Designing a nanobody against a Pam3 gp18 domain protein

The target was a cyanophage baseplate Pam3 plug gp18 domain-containing protein from Pseudomonadota.

Target sequence: MHLIPVDSAPYQEMTIAFKAHALRLTLRYNSLADYWALDVFDLKRERYTAQGQPLIVGTPILWRRPIDYCFILTDENGIGLDPVGGEDLGQRCLLYIADKAQITALV

Starting nanobody, numbered sequentially along the chain: EVQLVESGGGVVQPGRSLRLSCAASGFTISIGSASWVRQAPGKGLEWIGDIYNDGSTDYNPSLKSLVTISRDDSTNTLYLQMNSLRAEDTAIYYCAKLLLLRGRFTVLWGKGTLVTVSS

Predicted complex (target, then binder):
Amino acid sequence: MHLIPVDSAPYQEMTIAFKAHALRLTLRYNSLADYWALDVFDLKRERYTAQGQPLIVGTPILWRRPIDYCFILTDENGIGLDPVGGEDLGQRCLLYIADKAQITALV
Amino acid sequence: EVQLVESGGGVVQPGRSLRLSCAASGFTISIGSASWVRQAPGKGLEWIGDIYNDGSTDYNPSLKSLVTISRDDSTNTLYLQMNSLRAEDTAIYYCAKLLLLRGRFTVLWGKGTLVTVSS
């Protein structure tokens, strides 16, 4: 799995390579609803894998999609809360991309 | 208590090889995935590679020809073999492990081991 270098900026966009995938990630903080949303655009297939996906801690993100990867958002302080505004994203909450097969071995 | 401890870092001359170790305790290193990651001075984290439960590996394309990840299940230890070391390979080297703890996925990091490549 890879650590994705996110920070606390309320809008972030980056391109990552993972295995055979080239993905454009967009992260947006919704200050009205106090949550972070993830868009995943597959550059090779030229379409979105996900739009507006809430970032949640501890449970694989995009697990039910027909793709071989997922995202893991960790909680470095152990308080059990999804990231909100301030410095949560990129500090208390770290974002990873992982192969689903590796996670299946843990379940 | 779960723990990862890296060792084998130190000062080496350019062109030499070095093998780093990562000893796991409190869990089985071979279940799920494990990673090697490094951080050069003043730089961000750089992924080196993963080893999976079936022993297969996946590497950062820029490092693939220089590194090999292996695992010894009998000693619960992860290894990073590095060859033809260069000054730009100077970094703190970490192992990291994806775990399922109390129904939540988490990533355990070691403290790191410093490798300095200097002539």

All structures and binding effects here were computed, and none was measured experimentally.

1. For the G103T/V107S variant, predicted binding stayed about the same. Position 103 in the binder's CDR3 loop had no lasting contact as either residue. Val107 had rested against target Met1, Thr74 and Tyr96; serine gave up Met1 but hydrogen-bonded to target Glu76. Polar gains may have offset lost packing. The starting design remained the template, the best design so far and the basis for the next variant.

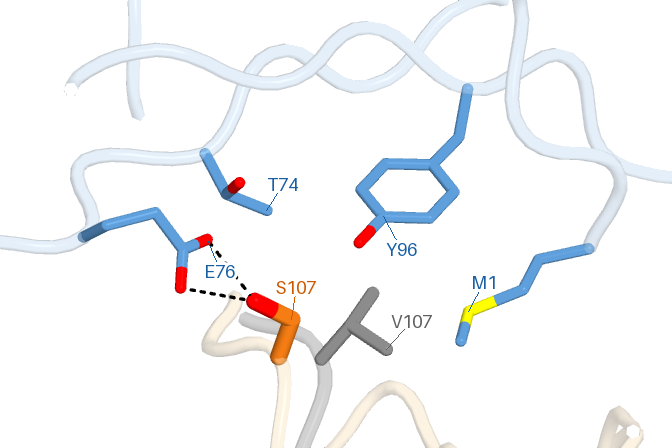
V107S near target Met1, Thr74, Glu76 and Tyr96, with the old side chain gray, the new one orange and target residues blue. Throughout, dashed lines are the polar contacts of just the one model drawn; the description keeps to bonds found in a majority of the models.

2. With I31W/F105R, predicted binding weakened sharply. Ile31 in CDR1 had only grazed the target, whereas Phe105 in CDR3 had nestled against target Gly58, Pro60, Ile72, Ile103 and Leu106. A charged arginine plausibly suited that nonpolar patch poorly, but no reliable complex emerged, and the bulky tryptophan may also have contributed.

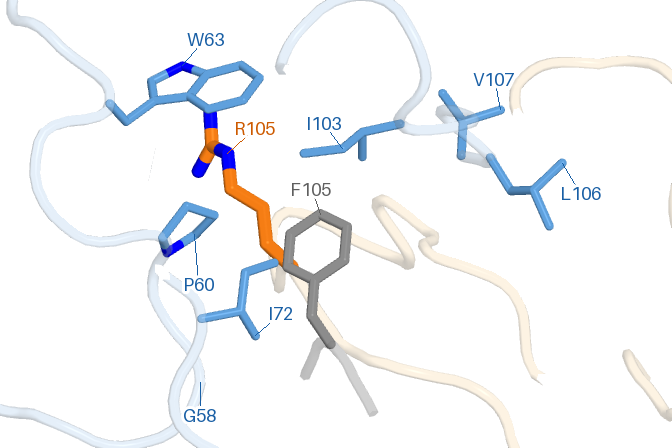
F105R beside target Gly58, Pro60, Ile72, Ile103 and Leu106.

3. Computationally, the binder carrying L98I/V107I bound far less favorably than the template. Both original CDR3 residues had touched target Met1, with Leu98 also reaching target Leu106, and Val107 target Thr74 and Tyr96. The variant could not be placed with confidence. Both replacements preserved hydrophobicity, so altered branching or extra bulk was the likelier problem.

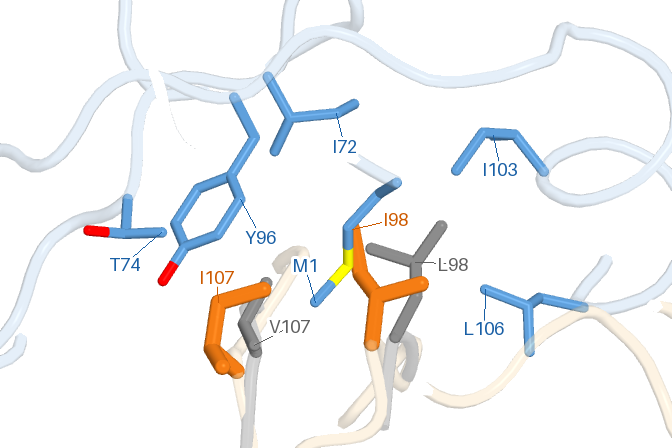
L98I/V107I with target Met1, Thr74, Tyr96 and Leu106.

4. Once L98G/L99R was introduced, binding was expected to increase, and this variant became the template. Gly98 lost most of leucine's packing, and Arg99, like Leu99, only brushed target Leu106. The gains lay elsewhere: binder Ser33 hydrogen-bonded to the target's Met1 backbone, the binder's Asn53 backbone bonded to target Gln102, and binder Leu100 reached target Val107. A small, flexible glycine may have let the loops settle differently, though neither replacement was tested alone.

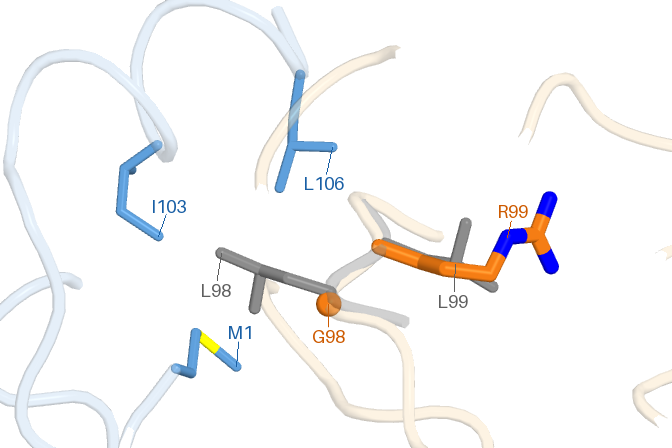
L98G/L99R near target Met1, Ile103 and Leu106.

5. The predicted change in binding for G32Q/Y52L was negligible, and the template was kept. Position 32 in CDR1 stayed at the fringe of the interface, while Leu52 in CDR2 leaned on target Gln102 as tyrosine had, suggesting that this contact needed no aromatic ring. The two newly gained hydrogen bonds disappeared, but binder Phe105 picked up target Val107.

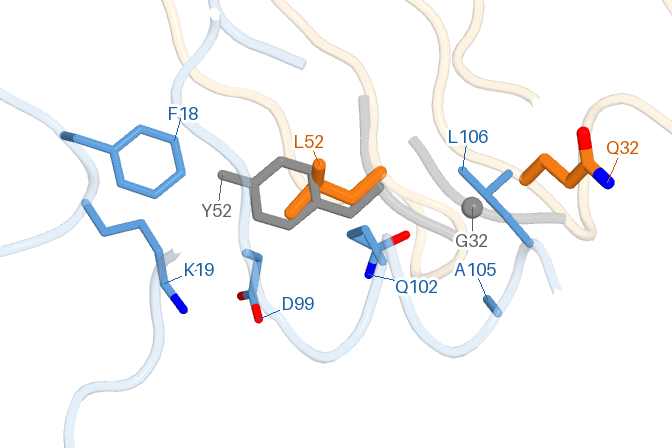
G32Q/Y52L with target Asp99, Gln102, Ala105 and Leu106.

6. Applied to the template, S35N/N53P strongly disfavored predicted binding. Ser35 in CDR1 had hydrogen-bonded to the target's Met1 backbone, and Asn53 in CDR2 had held target Gln102 through both backbone and side chain. The new residues kept none of these bonds. Proline lacks both a backbone NH and a polar side chain, which could explain the loss at Gln102. New bonds from binder Trp47 and Trp109 apparently did not compensate.

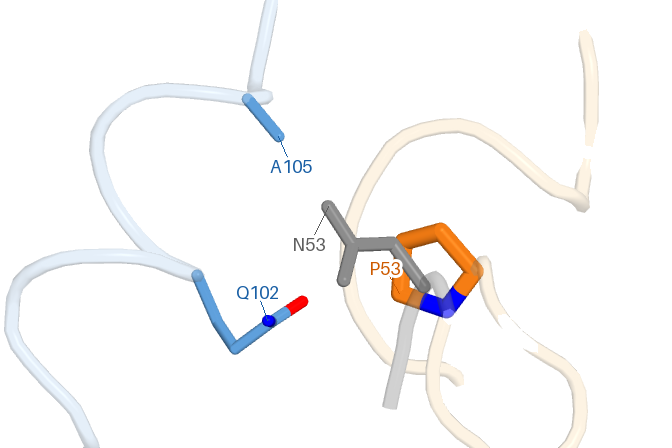
N53P beside target Gln102 and Ala105.

7. For the S35I/Y52R variant, binding was predicted to improve, making it the new template. Ile35 traded serine's hydrogen bond for packing against target Met1 and Tyr96, natural partners for a hydrophobic side chain. Binder Ser33 also lost its bond to the Met1 backbone, but framework Trp47 formed one, and framework Val37 met target Leu3. Arg52 retained the contact with target Gln102. The credit belonged to the pair.

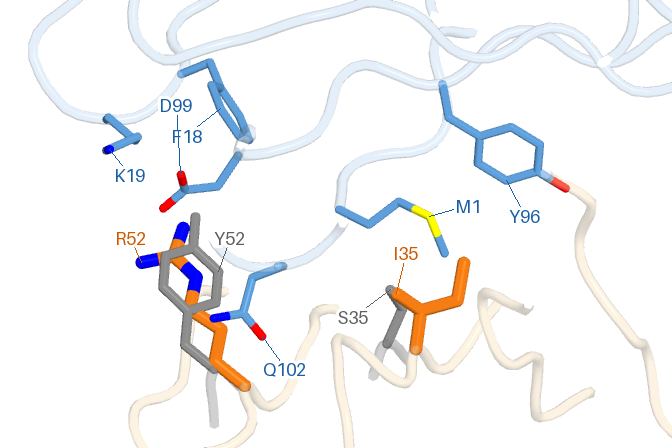
S35I/Y52R with target Met1, Tyr96, Asp99 and Gln102.

8. With G32R/F105H, modelled binding weakened greatly, leaving no trustworthy pose. Gly32 had made only glancing contacts, while Phe105 had covered the target's nonpolar patch around Pro60 and Ile72. Histidine kept a ring but may have been too polar for a group that size there; alternatively, arginine may not have fitted in place of glycine.

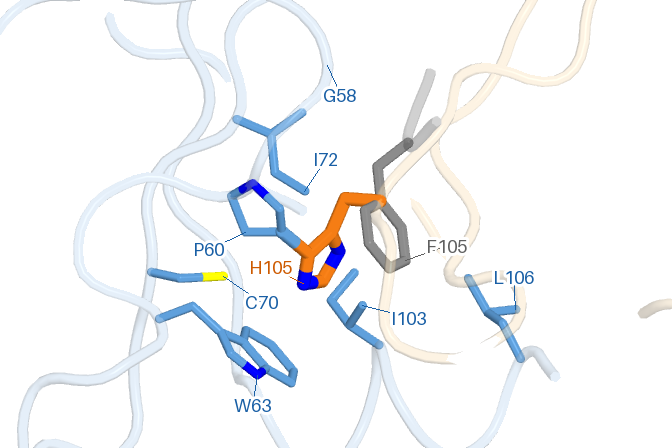
F105H among target Pro60, Trp63, Ile72, Ile103 and Leu106.

9. Computationally, the binder carrying K97W/F105V/V107L bound much less favorably than the template. Lys97 had scarcely reached target Leu106, but Phe105 and Val107 had both been well packed, the latter against target Met1, Thr74 and Tyr96. With three CDR3 side chains reshaped and no dependable structure, the cause stayed unresolved.

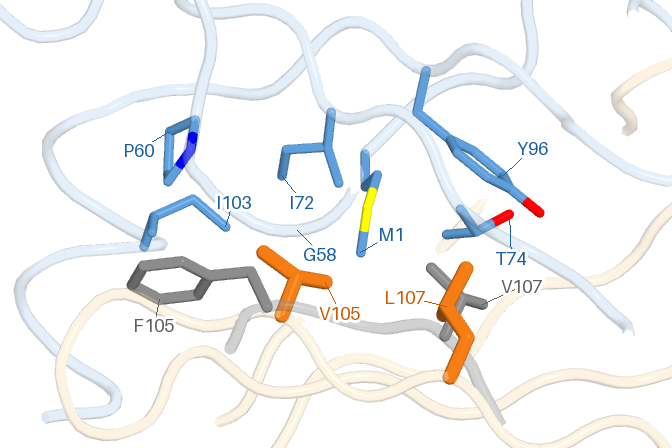
F105V/V107L near target Met1, Pro60, Ile72, Thr74 and Tyr96.

10. Once N53Q/F105S/T106S was in place, binding was expected to increase, and all three replacements were carried forward. Ser105 kept the backbone hydrogen bond to target Gly58 and the contacts with Pro60 and Ile72, but released Ile103 and Leu106. Target Leu106 exchanged binder Ile31 and Leu100 for Val2 and Phe27, while Ile31 met target Thr104. The smaller serine may have allowed the target's C-terminal tail to reseat. Gln53 kept only its backbone bond to target Gln102, and Ser106 remained marginal.

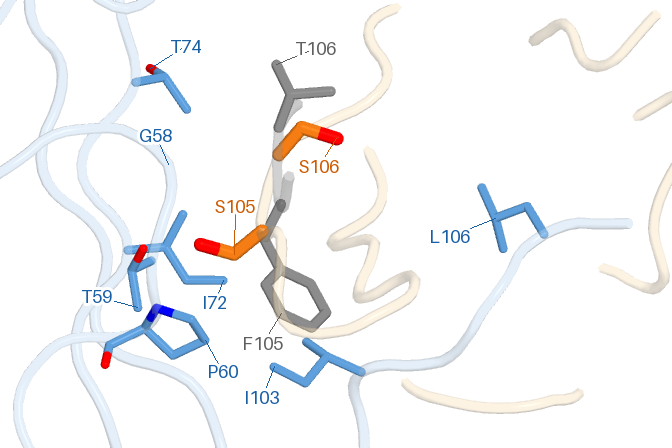
F105S/T106S with target Gly58, Pro60, Ile72, Thr74 and Leu106.

11. The predicted change in binding for G26Y/L101F was a large decrease. Gly26 in CDR1 and Leu101 in CDR3 had lightly touched target Val107 and Ala105, respectively, and neither aromatic replacement found a steady partner. The binder shifted, losing contacts with target Gln102, Thr104 and Leu106. Added bulk beside the tail may have disturbed its fit.

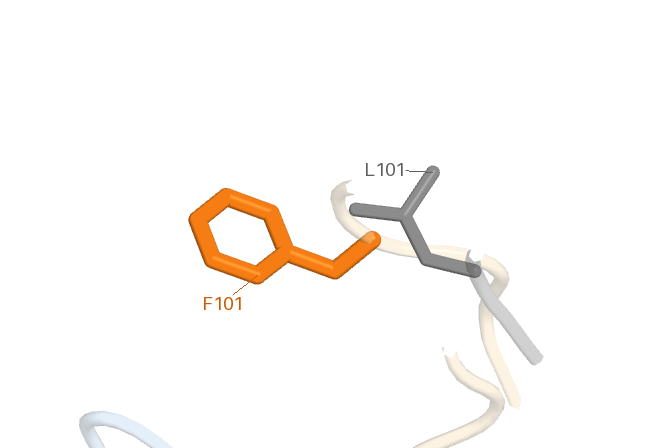
L101F, with the old binder laid onto the new pose and no target residue close enough to draw.

12. Applied to the template, R104I/S105V heavily disfavored computed binding, and no convincing complex formed. Arg104 in CDR3 had hydrogen-bonded to target Thr59 and the Gly58 backbone, which an isoleucine side chain cannot do. Valine's branching might also have strained the backbone bond between binder position 105 and target Gly58.

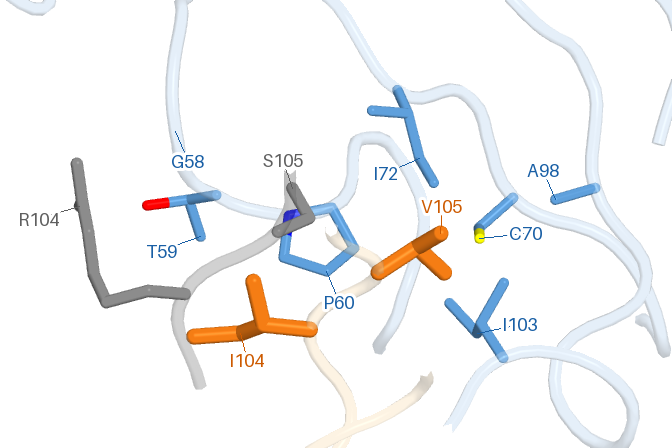
R104I/S105V laid onto the earlier pose, near target Gly58, Thr59, Pro60 and Ile72.

13. For the I35S/R52Y/S105F variant, predicted binding deteriorated markedly. These replacements restored three starting residues. Ser35 regained its bond to the target's Met1 backbone, Tyr52 lay against target Gln102, and Phe105 again reached target Ile103 and Leu106. Yet the pose moved, and binder Val2, Phe27 and Ile31 lost the tail contacts gained in variant 10. The recovered local contacts seemed a poor trade for that wider fit.

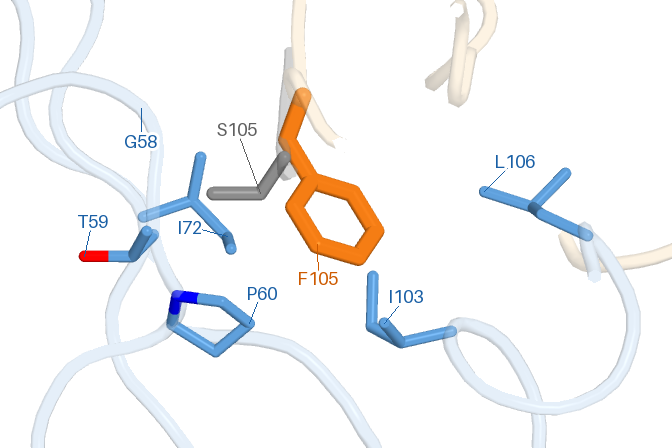
S105F beside target Gly58, Pro60, Ile72, Ile103 and Leu106.

14. With R99D/S105F, predicted binding weakened. Arg99 had by now settled against target Leu106, which the shorter, acidic aspartate hardly reached. Phe105 added target Ile103, but the same three tail contacts vanished despite new packing by binder Leu100. That repetition suggested phenylalanine at 105 opposed the template's tail arrangement, although it was never restored alone.

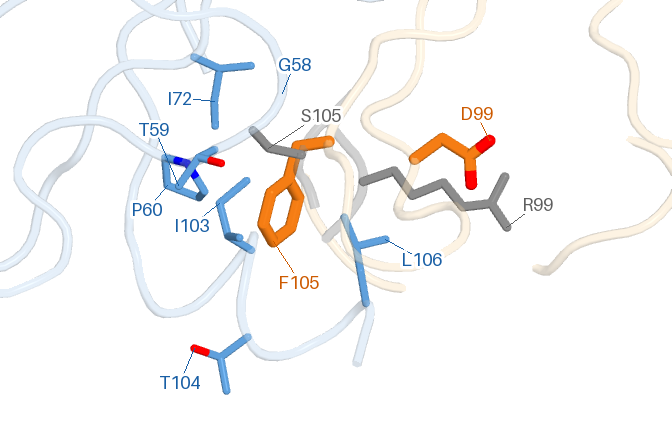
R99D/S105F with target Pro60, Ile72, Ile103, Thr104 and Leu106.

15. Computationally, the binder carrying F27V/L100R/S105Q bound far more poorly than the template and had no well-defined placement. Phe27 had supported target Leu106. Leu100 had packed against target Pro60, Trp63 and Ile103 while pairing its backbone with Thr104 and Ala105. Shrinking the first, charging the second or enlarging Ser105 could each have disrupted these largely nonpolar contacts.

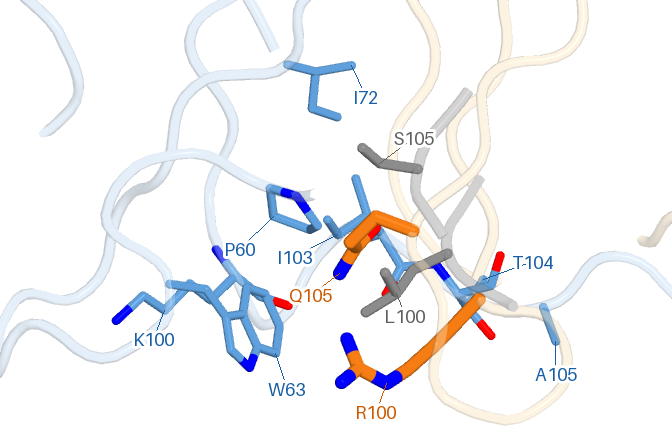
L100R/S105Q laid onto the earlier pose, near target Pro60, Trp63, Ile72 and Ile103.

16. Once F27I/R104T was introduced, binding was expected to fall steeply. The new contacts could not be established. Isoleucine lacked the broad ring that Phe27 had offered target Leu106, and threonine, though polar, was perhaps too short to reproduce Arg104's bonds to target Gly58 and Thr59.

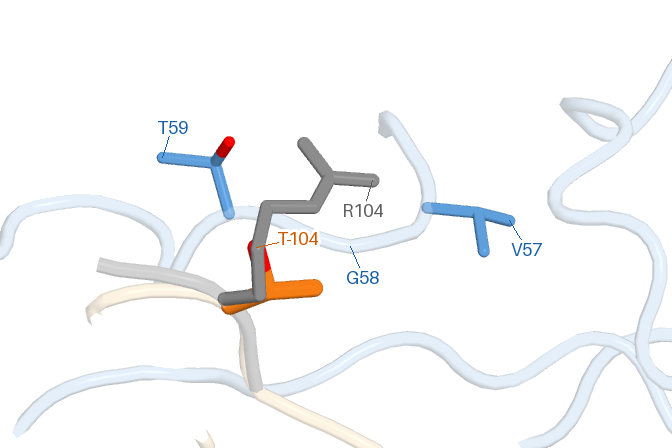
R104T beside target Val57, Gly58 and Thr59.

The best design overall was variant 10, predicted to bind far better than the starting nanobody and with a confidently modelled interface. It carried S35I/Y52R/N53Q/L98G/L99R/F105S/T106S.

Final sequence: EVQLVESGGGVVQPGRSLRLSCAASGFTISIGSAIWVRQAPGKGLEWIGDIRQDGSTDYNPSLKSLVTISRDDSTNTLYLQMNSLRAEDTAIYYCAKGRLLRGRSSVLWGKGTLVTVSS

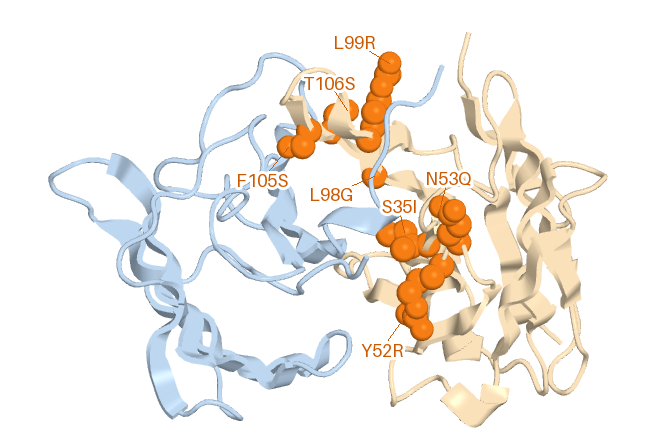
The whole final complex, with the target pale blue, the binder pale orange and side chains that differ from the start as orange spheres.

The predictions favored a binder that held both ends of the target chain. Around target Met1, His2, Leu3 and nearby Tyr96, that meant hydrophobic binder residues: Ile35, Leu45, Trp47, Val107 and Trp109, supported by hydrogen bonds from Asp50 and Asp58. At the other end, the binder's backbone at positions 33 and 53 bonded to target Gln102, while binder Val2, Phe27, Lys97, Arg99 and Leu108 surrounded target Leu106.

In CDR3, the favored combination was glycine at 98, a hydrophobic leucine at 100, a long hydrogen-bond donor at 104 and a small serine at 105, its backbone paired with target Gly58. The predictions argued against proline at 53, added aromatic bulk at 26 and 101, larger residues at 107, and giving up Phe27, Leu100 or Arg104. Every variant with arginine, histidine, valine or glutamine at 105 also fared badly. Because replacements always came in groups, these preferences held for the combinations tried and remained inferences for any single position.